# Antibody Fv variants against a Halomonadaceae acylphosphatase

The target is an acylphosphatase from Halomonadaceae, a small enzyme that hydrolyses acyl phosphates.

Target sequence: MRYMQARVIGHVQGVGFRQATAQRARELDVVGYARNCDDGSVEVGMAGSDDNVTTLIDWLETGSPSSRVDQVTSEEIAPQQWSDFQTG

The site on the target takes in the loops Q13–G16, D38–D39 and S64–S67, the helix bearing R18, A20, R24 and E27, and strand residues including I9, H11, N36 and R68.

Starting Fv: VH: QVQLVQSGAEVKKPGASVKVSCKASGYTFTGFVINWVRQAPGQGLEWMGWINPFYGYTDYAQKVQGRVTMTADTSTSTAYMDLRSLRSDDTAVYYCARDEDNDSDDNTAVWGQGTTVTVSS VL: DIVMTQTPLSLSVTPGQPASISCKSSQSMTDKYYPPDLYWYLQKPGQPPQLLIYEVSNRASGVPDRFSGSGSGTDFTLKISRVEAEDVGIYYCMQIFKGRWTFGQGTKVEIK

Binder residues carry a VH or VL prefix, and unprefixed residues belong to the target. Numbering runs sequentially along each chain and follows no antibody scheme. All structures and binding effects here are computed, not measured. Each variant is built on and compared with the current lead, initially the starting Fv.

## VL Y34→S

Were the binder to take on VL Y34→S, the predicted result would be a large improvement in binding. In CDR-L1, the tyrosine lies against G16, Q19, A20 and S64 and hydrogen-bonds to the target backbone. Serine only grazes A20, S64 and P65, while neighbouring VL Y33 gains contact with W59. The bulky ring may have kept the loop from seating well, despite its own contacts. This variant becomes the current lead.

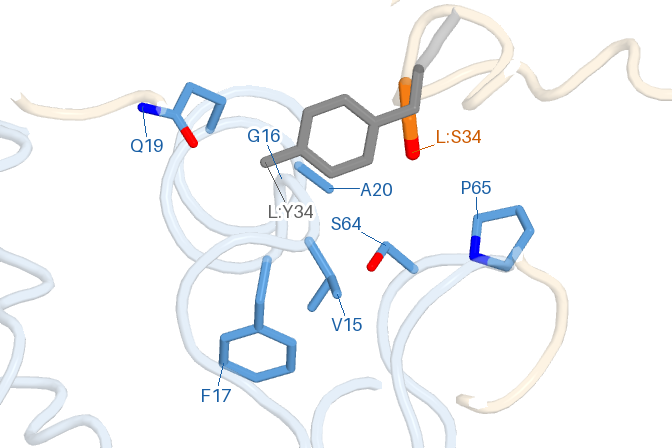
VL Y34→S, with the old side chain in gray, the new one in orange and target residues including G16, Q19, A20 and S64 in blue. In every panel, a dashed line is a polar contact in that particular model; only those that persist from model to model count as bonds in the text.

## VL G99→R

The predicted outcome for VL G99→R, compared with the current lead, is a large loss of binding. The CDR-L3 glycine forms a main-chain hydrogen bond with the backbone of S66. With arginine, the complex cannot be modelled reliably. Such a close backbone approach probably leaves no room for a long side chain, and glycine stays.

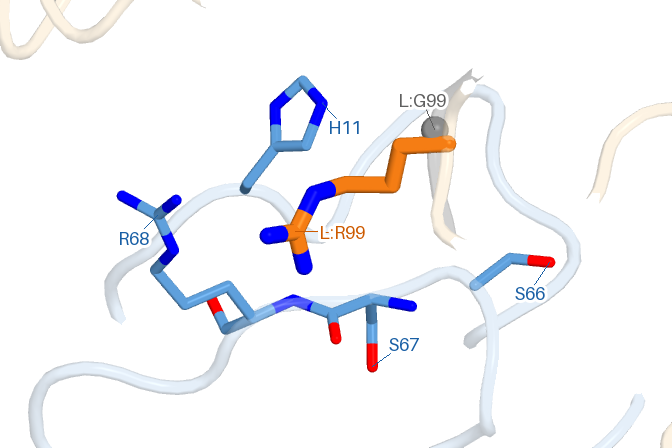
VL G99→R, with the old binder overlaid on the new pose, near target H11, S66, S67 and R68.

## VH D103→N

Variant VH D103→N is predicted to be affinity-preserving. The CDR-H3 aspartate rests against R18 and forms a salt bridge with it, whereas the neutral asparagine hardly reaches it. That charge pair therefore seems to contribute little. The current lead is unchanged.

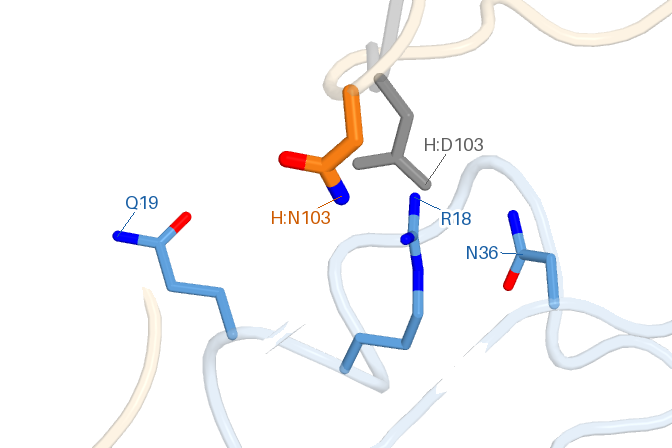
VH D103→N beside target R18, Q19 and N36.

## VH F54→Y

The VH F54→Y variant is expected to bind about as strongly as the current lead. Either ring in this CDR-H2 position lies against D39, and the added hydroxyl finds no steady partner. Elsewhere, VL K98 picks up a backbone hydrogen bond with S66, without evident benefit. Phenylalanine is retained.

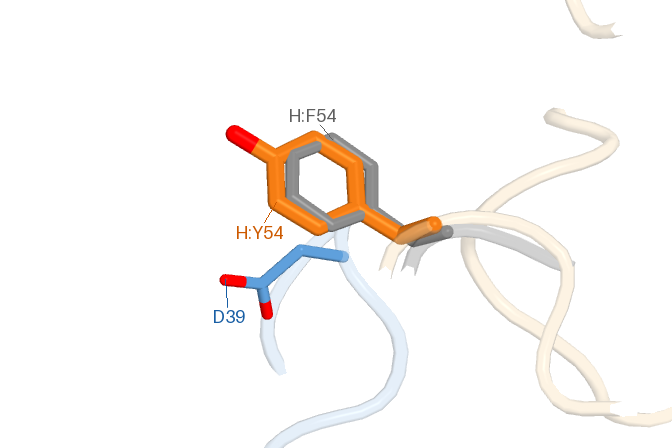
VH F54→Y beside target D39.

## VL Y33→Q + VL K98→Y

Were the binder to take on VL Y33→Q + VL K98→Y, predicted binding would fall sharply. In the current lead, VL Y33 of CDR-L1 covers A20, Q23, R24, E27 and W59 and hydrogen-bonds to R24 and E27. VL K98 of CDR-L3 bonds to the backbone of T62, S64 and P65. The variant has no dependable pose, so its contacts cannot be read. Either substitution could be responsible, and neither is kept.

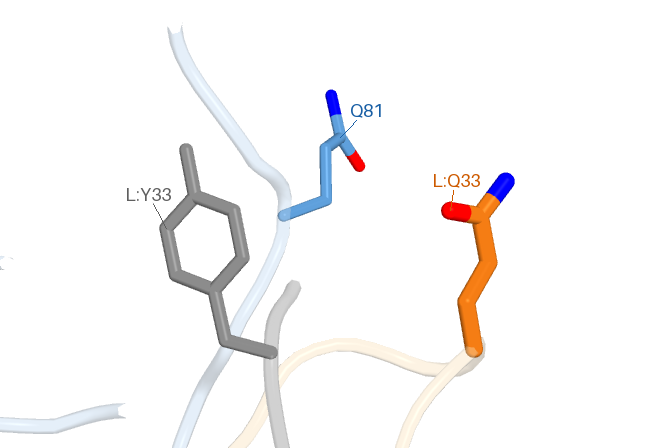
VL Y33→Q, with the old binder overlaid on the new pose and target Q81 drawn.

## VL F97→Y

Set against the current lead, the computed outcome for VL F97→Y is a wash. Both CDR-L3 rings sit against P65. Aromatic faces pair well with proline, and the hydroxyl apparently adds nothing to that pairing. Phenylalanine stays.

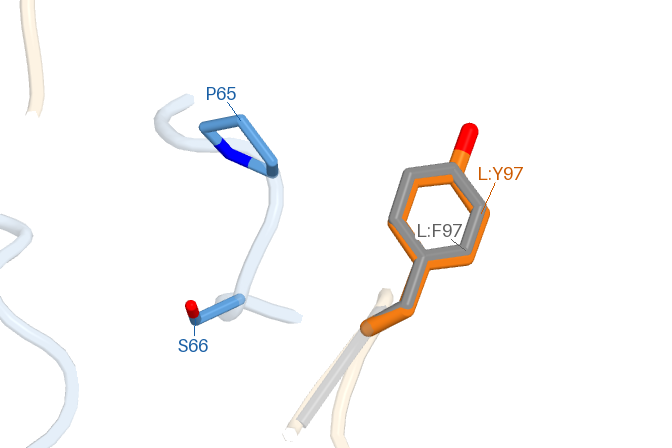
VL F97→Y beside target P65 and S66.

## VH D103→E

Variant VH D103→E is modelled as affinity-preserving. Glutamate is longer than aspartate but keeps both the packing and the salt bridge with R18. Together with the asparagine result, this suggests a position tolerant of modest changes in length or charge. Aspartate remains.

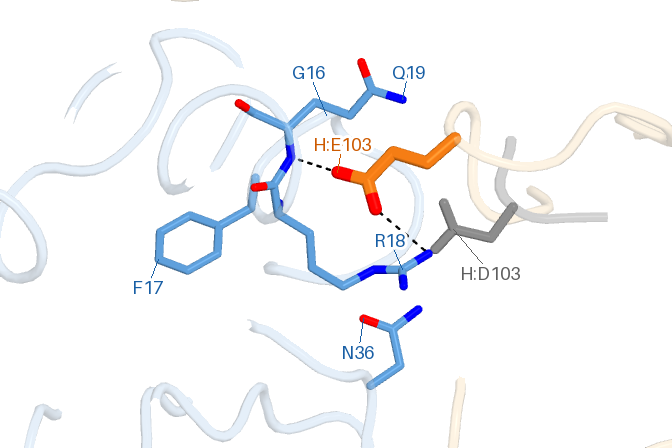
VH D103→E with target G16, F17, R18, Q19 and N36.

## VH V33→S + VH N102→E

The VH V33→S + VH N102→E variant is predicted to bind more strongly. In CDR-H1, serine touches H11 as valine does. The larger structural change is in CDR-H3, where asparagine only skims the G14–G16 loop. Glutamate hydrogen-bonds to the backbone of G14, V15 and G16, bonds to N36 and forms a salt bridge with R18.

A run of backbone NH groups beside an arginine is a natural site for a carboxylate, although the paired substitutions leave the credit unassigned. VH T30 loses its backbone bond with G40, and VH D103 its packing against R18. Both substitutions enter the current lead.

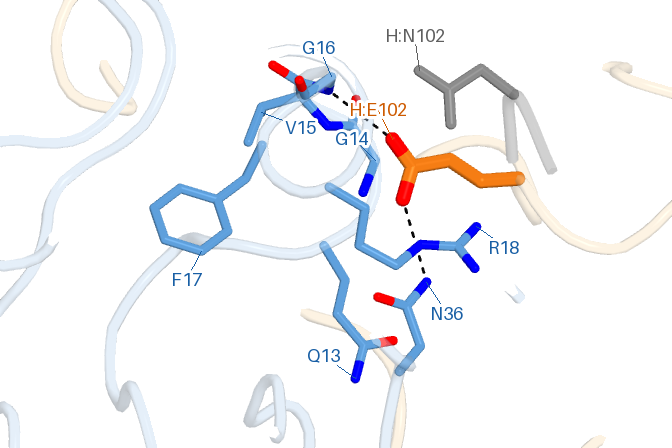
VH N102→E with target Q13 through R18 and N36.

## VL Y33→V + VL K98→R

Were the binder to adopt VL Y33→V + VL K98→R, the expected result would be a loss of binding. Valine reaches only Q23, giving up the tyrosine's broad coverage and its hydrogen bonds to R24 and E27. The salt bridge from VL K32 to E27 also disappears.

Arginine keeps the lysine's backbone bonds, adds a bond to the S67 backbone and leans on P65. Further contacts appear at G10, V15 and Q71. The losses cluster around the valine, making it the likelier cause, though it is not tested alone. Neither substitution is carried forward.

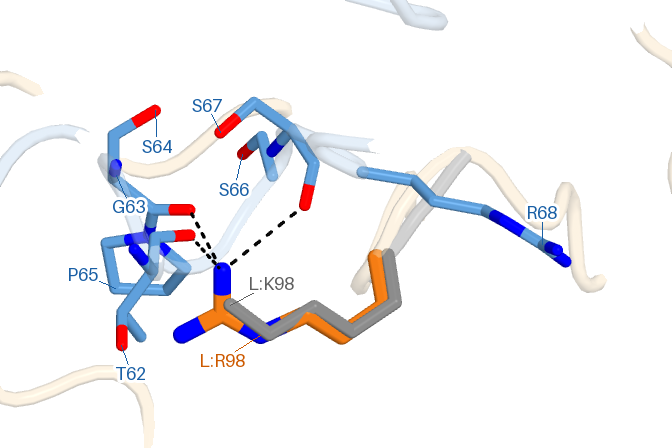
VL K98→R along target T62 through R68.

## VH E102→L

The modelled binding outcome for VH E102→L, relative to the current lead, is a loss. Leucine's side chain cannot accept hydrogen bonds and merely brushes G14, V15 and G16, so the polar links to that loop, R18 and N36 vanish. VH T30 regains G40 and VH D103 engages R18 and N36, but this does not compensate. The single substitution shows that glutamate matters to the prediction in its own right, and it stays.

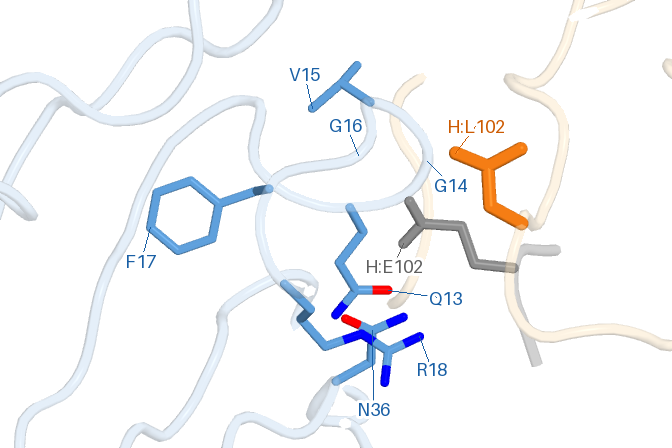
VH E102→L with target Q13 through R18 and N36.

## VL D37→Q

Variant VL D37→Q is computed to be affinity-enhancing. The CDR-L1 aspartate touches S66 and hydrogen-bonds to it. Glutamine drops that bond but spans both V15 and S66, and a longer, neutral side chain plausibly suits the nonpolar V15 better. Elsewhere, VL S34 settles against A20 and VH Y57 bonds to Q71, while VL R100 comes near the similarly charged R68. The variant becomes the current lead.

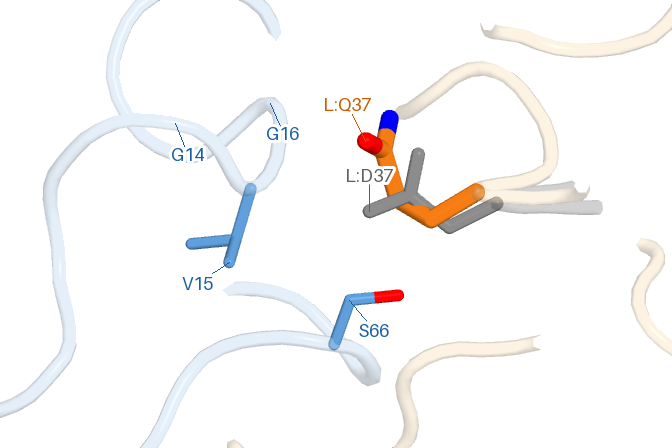
VL D37→Q with target G14, V15, G16 and S66.

## VL Q37→I

The VL Q37→I variant is expected to bind less strongly. Isoleucine contacts V15 and S66 just as glutamine does, and VL K98 gains a bond to the T62 backbone, so the contacts do not explain the drop. A branched, wholly nonpolar side chain may fit less well here than a flexible amide. Glutamine is kept.

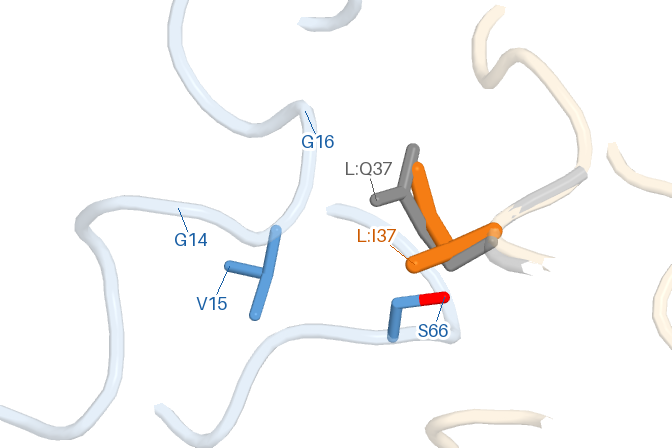
VL Q37→I with target G14, V15, G16 and S66.

## VH Y57→I + VL T30→D

Were the binder to take on VH Y57→I + VL T30→D, predicted binding would improve. The CDR-H2 tyrosine rests on I9 and D70 and bonds to Q71, whereas isoleucine makes only glancing contact with I9 and D70. In CDR-L1, neither threonine nor aspartate touches the target consistently.

VH S33 loosens from H11, and VL R100 is no longer close to R68. Relief of that repulsion could help, but the contacts give no clear explanation and the substitutions cannot be separated. Both join the current lead.

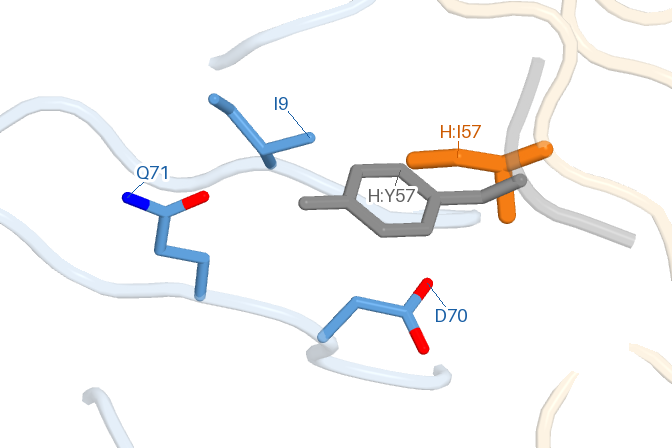
VH Y57→I beside target I9, D70 and Q71.

## VH N52→L

With the current lead as the point of comparison, the predicted outcome for VH N52→L is a wash. The CDR-H2 asparagine hydrogen-bonds to the D39 backbone, while leucine sits loosely by G10, D39 and G40. VH I57 gains packing against D70, and VH D99 loses its packing against H11. The hydrogen bond appears dispensable, or else its loss is offset. Asparagine remains.

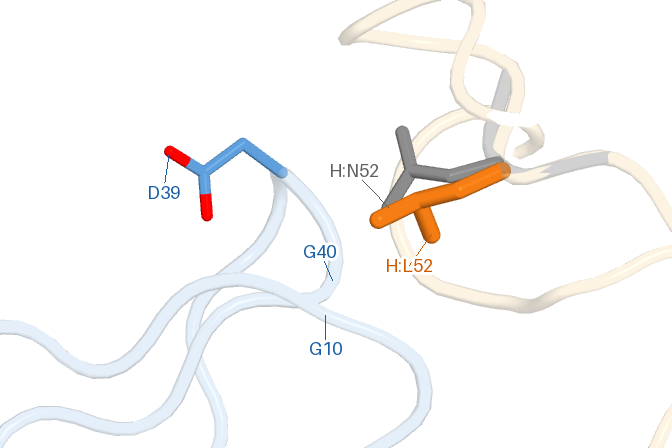
VH N52→L beside target G10, D39 and G40.

## VH S33→G

Variant VH S33→G is predicted to be affinity-enhancing. Serine by now scarcely meets H11, and glycine has no lasting target contact. VH E102 also loses its salt bridge with R18, so the contacts do not account for the gain. Removing the side chain may give nearby residues more room around H11. Glycine is carried forward.

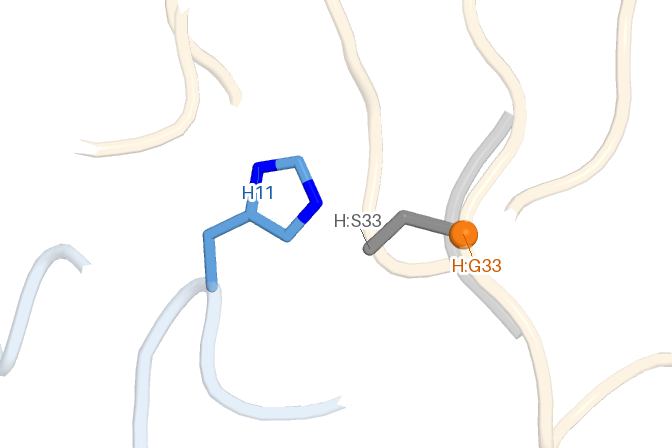
VH S33→G near target H11.

## VH T28→K

The VH T28→K variant is expected to bind about as strongly as the current lead. In CDR-H1, lysine keeps the threonine's contact with D38 and adds a salt bridge to it. The cost of desolvating and ordering a flexible lysine may cancel that attraction. Threonine stays.

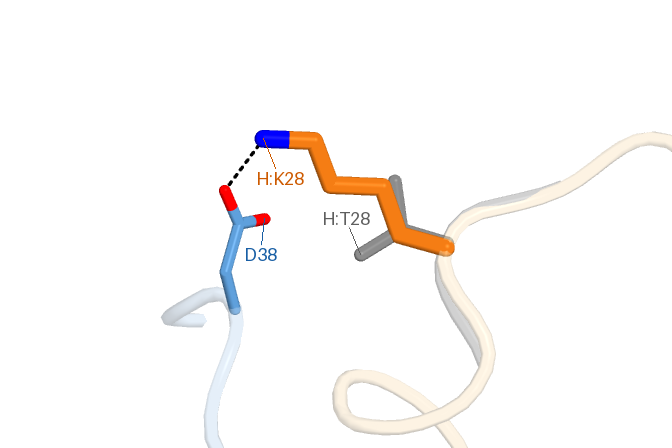
VH T28→K beside target D38.

## The final design and what the target favors

The best design carries VH V33→G + VH Y57→I + VH N102→E + VL T30→D + VL Y34→S + VL D37→Q. It is predicted to bind far better than the starting Fv, and its interface is modelled with confidence.

Final Fv: VH: QVQLVQSGAEVKKPGASVKVSCKASGYTFTGFGINWVRQAPGQGLEWMGWINPFYGITDYAQKVQGRVTMTADTSTSTAYMDLRSLRSDDTAVYYCARDEDEDSDDNTAVWGQGTTVTVSS VL: DIVMTQTPLSLSVTPGQPASISCKSSQSMDDKYSPPQLYWYLQKPGQPPQLLIYEVSNRASGVPDRFSGSGSGTDFTLKISRVEAEDVGIYYCMQIFKGRWTFGQGTKVEIK

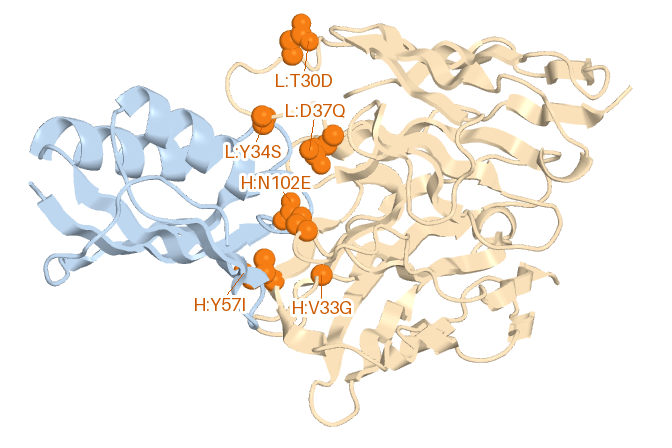
The whole final complex, with the target in pale blue, the binder in pale orange and side chains that differ from the start as orange spheres.

The predictions favor a carboxylate at VH 102 to meet the G14–G16 backbone and N36, and a flexible, neutral glutamine at VL 37 against V15 and S66. They also support tyrosine at VL 33 across the A20–E27 helix face, though that evidence comes from paired substitutions. Small residues are preferred at other positions: serine at VL 34, glycine at VH 33, and glycine at VL 99, where CDR-L3 pairs with the S66 backbone.

The substitutions to avoid put bulk at VL 34 or VL 99, or aliphatic side chains at VH 102 or VL 37. Adding a salt bridge at VH 28, removing one at VH 103, or adding a ring hydroxyl at VH 54 or VL 97 makes little predicted difference. As modelled, this target rewards an uncrowded fit to its loop backbones more than it rewards extra contacts.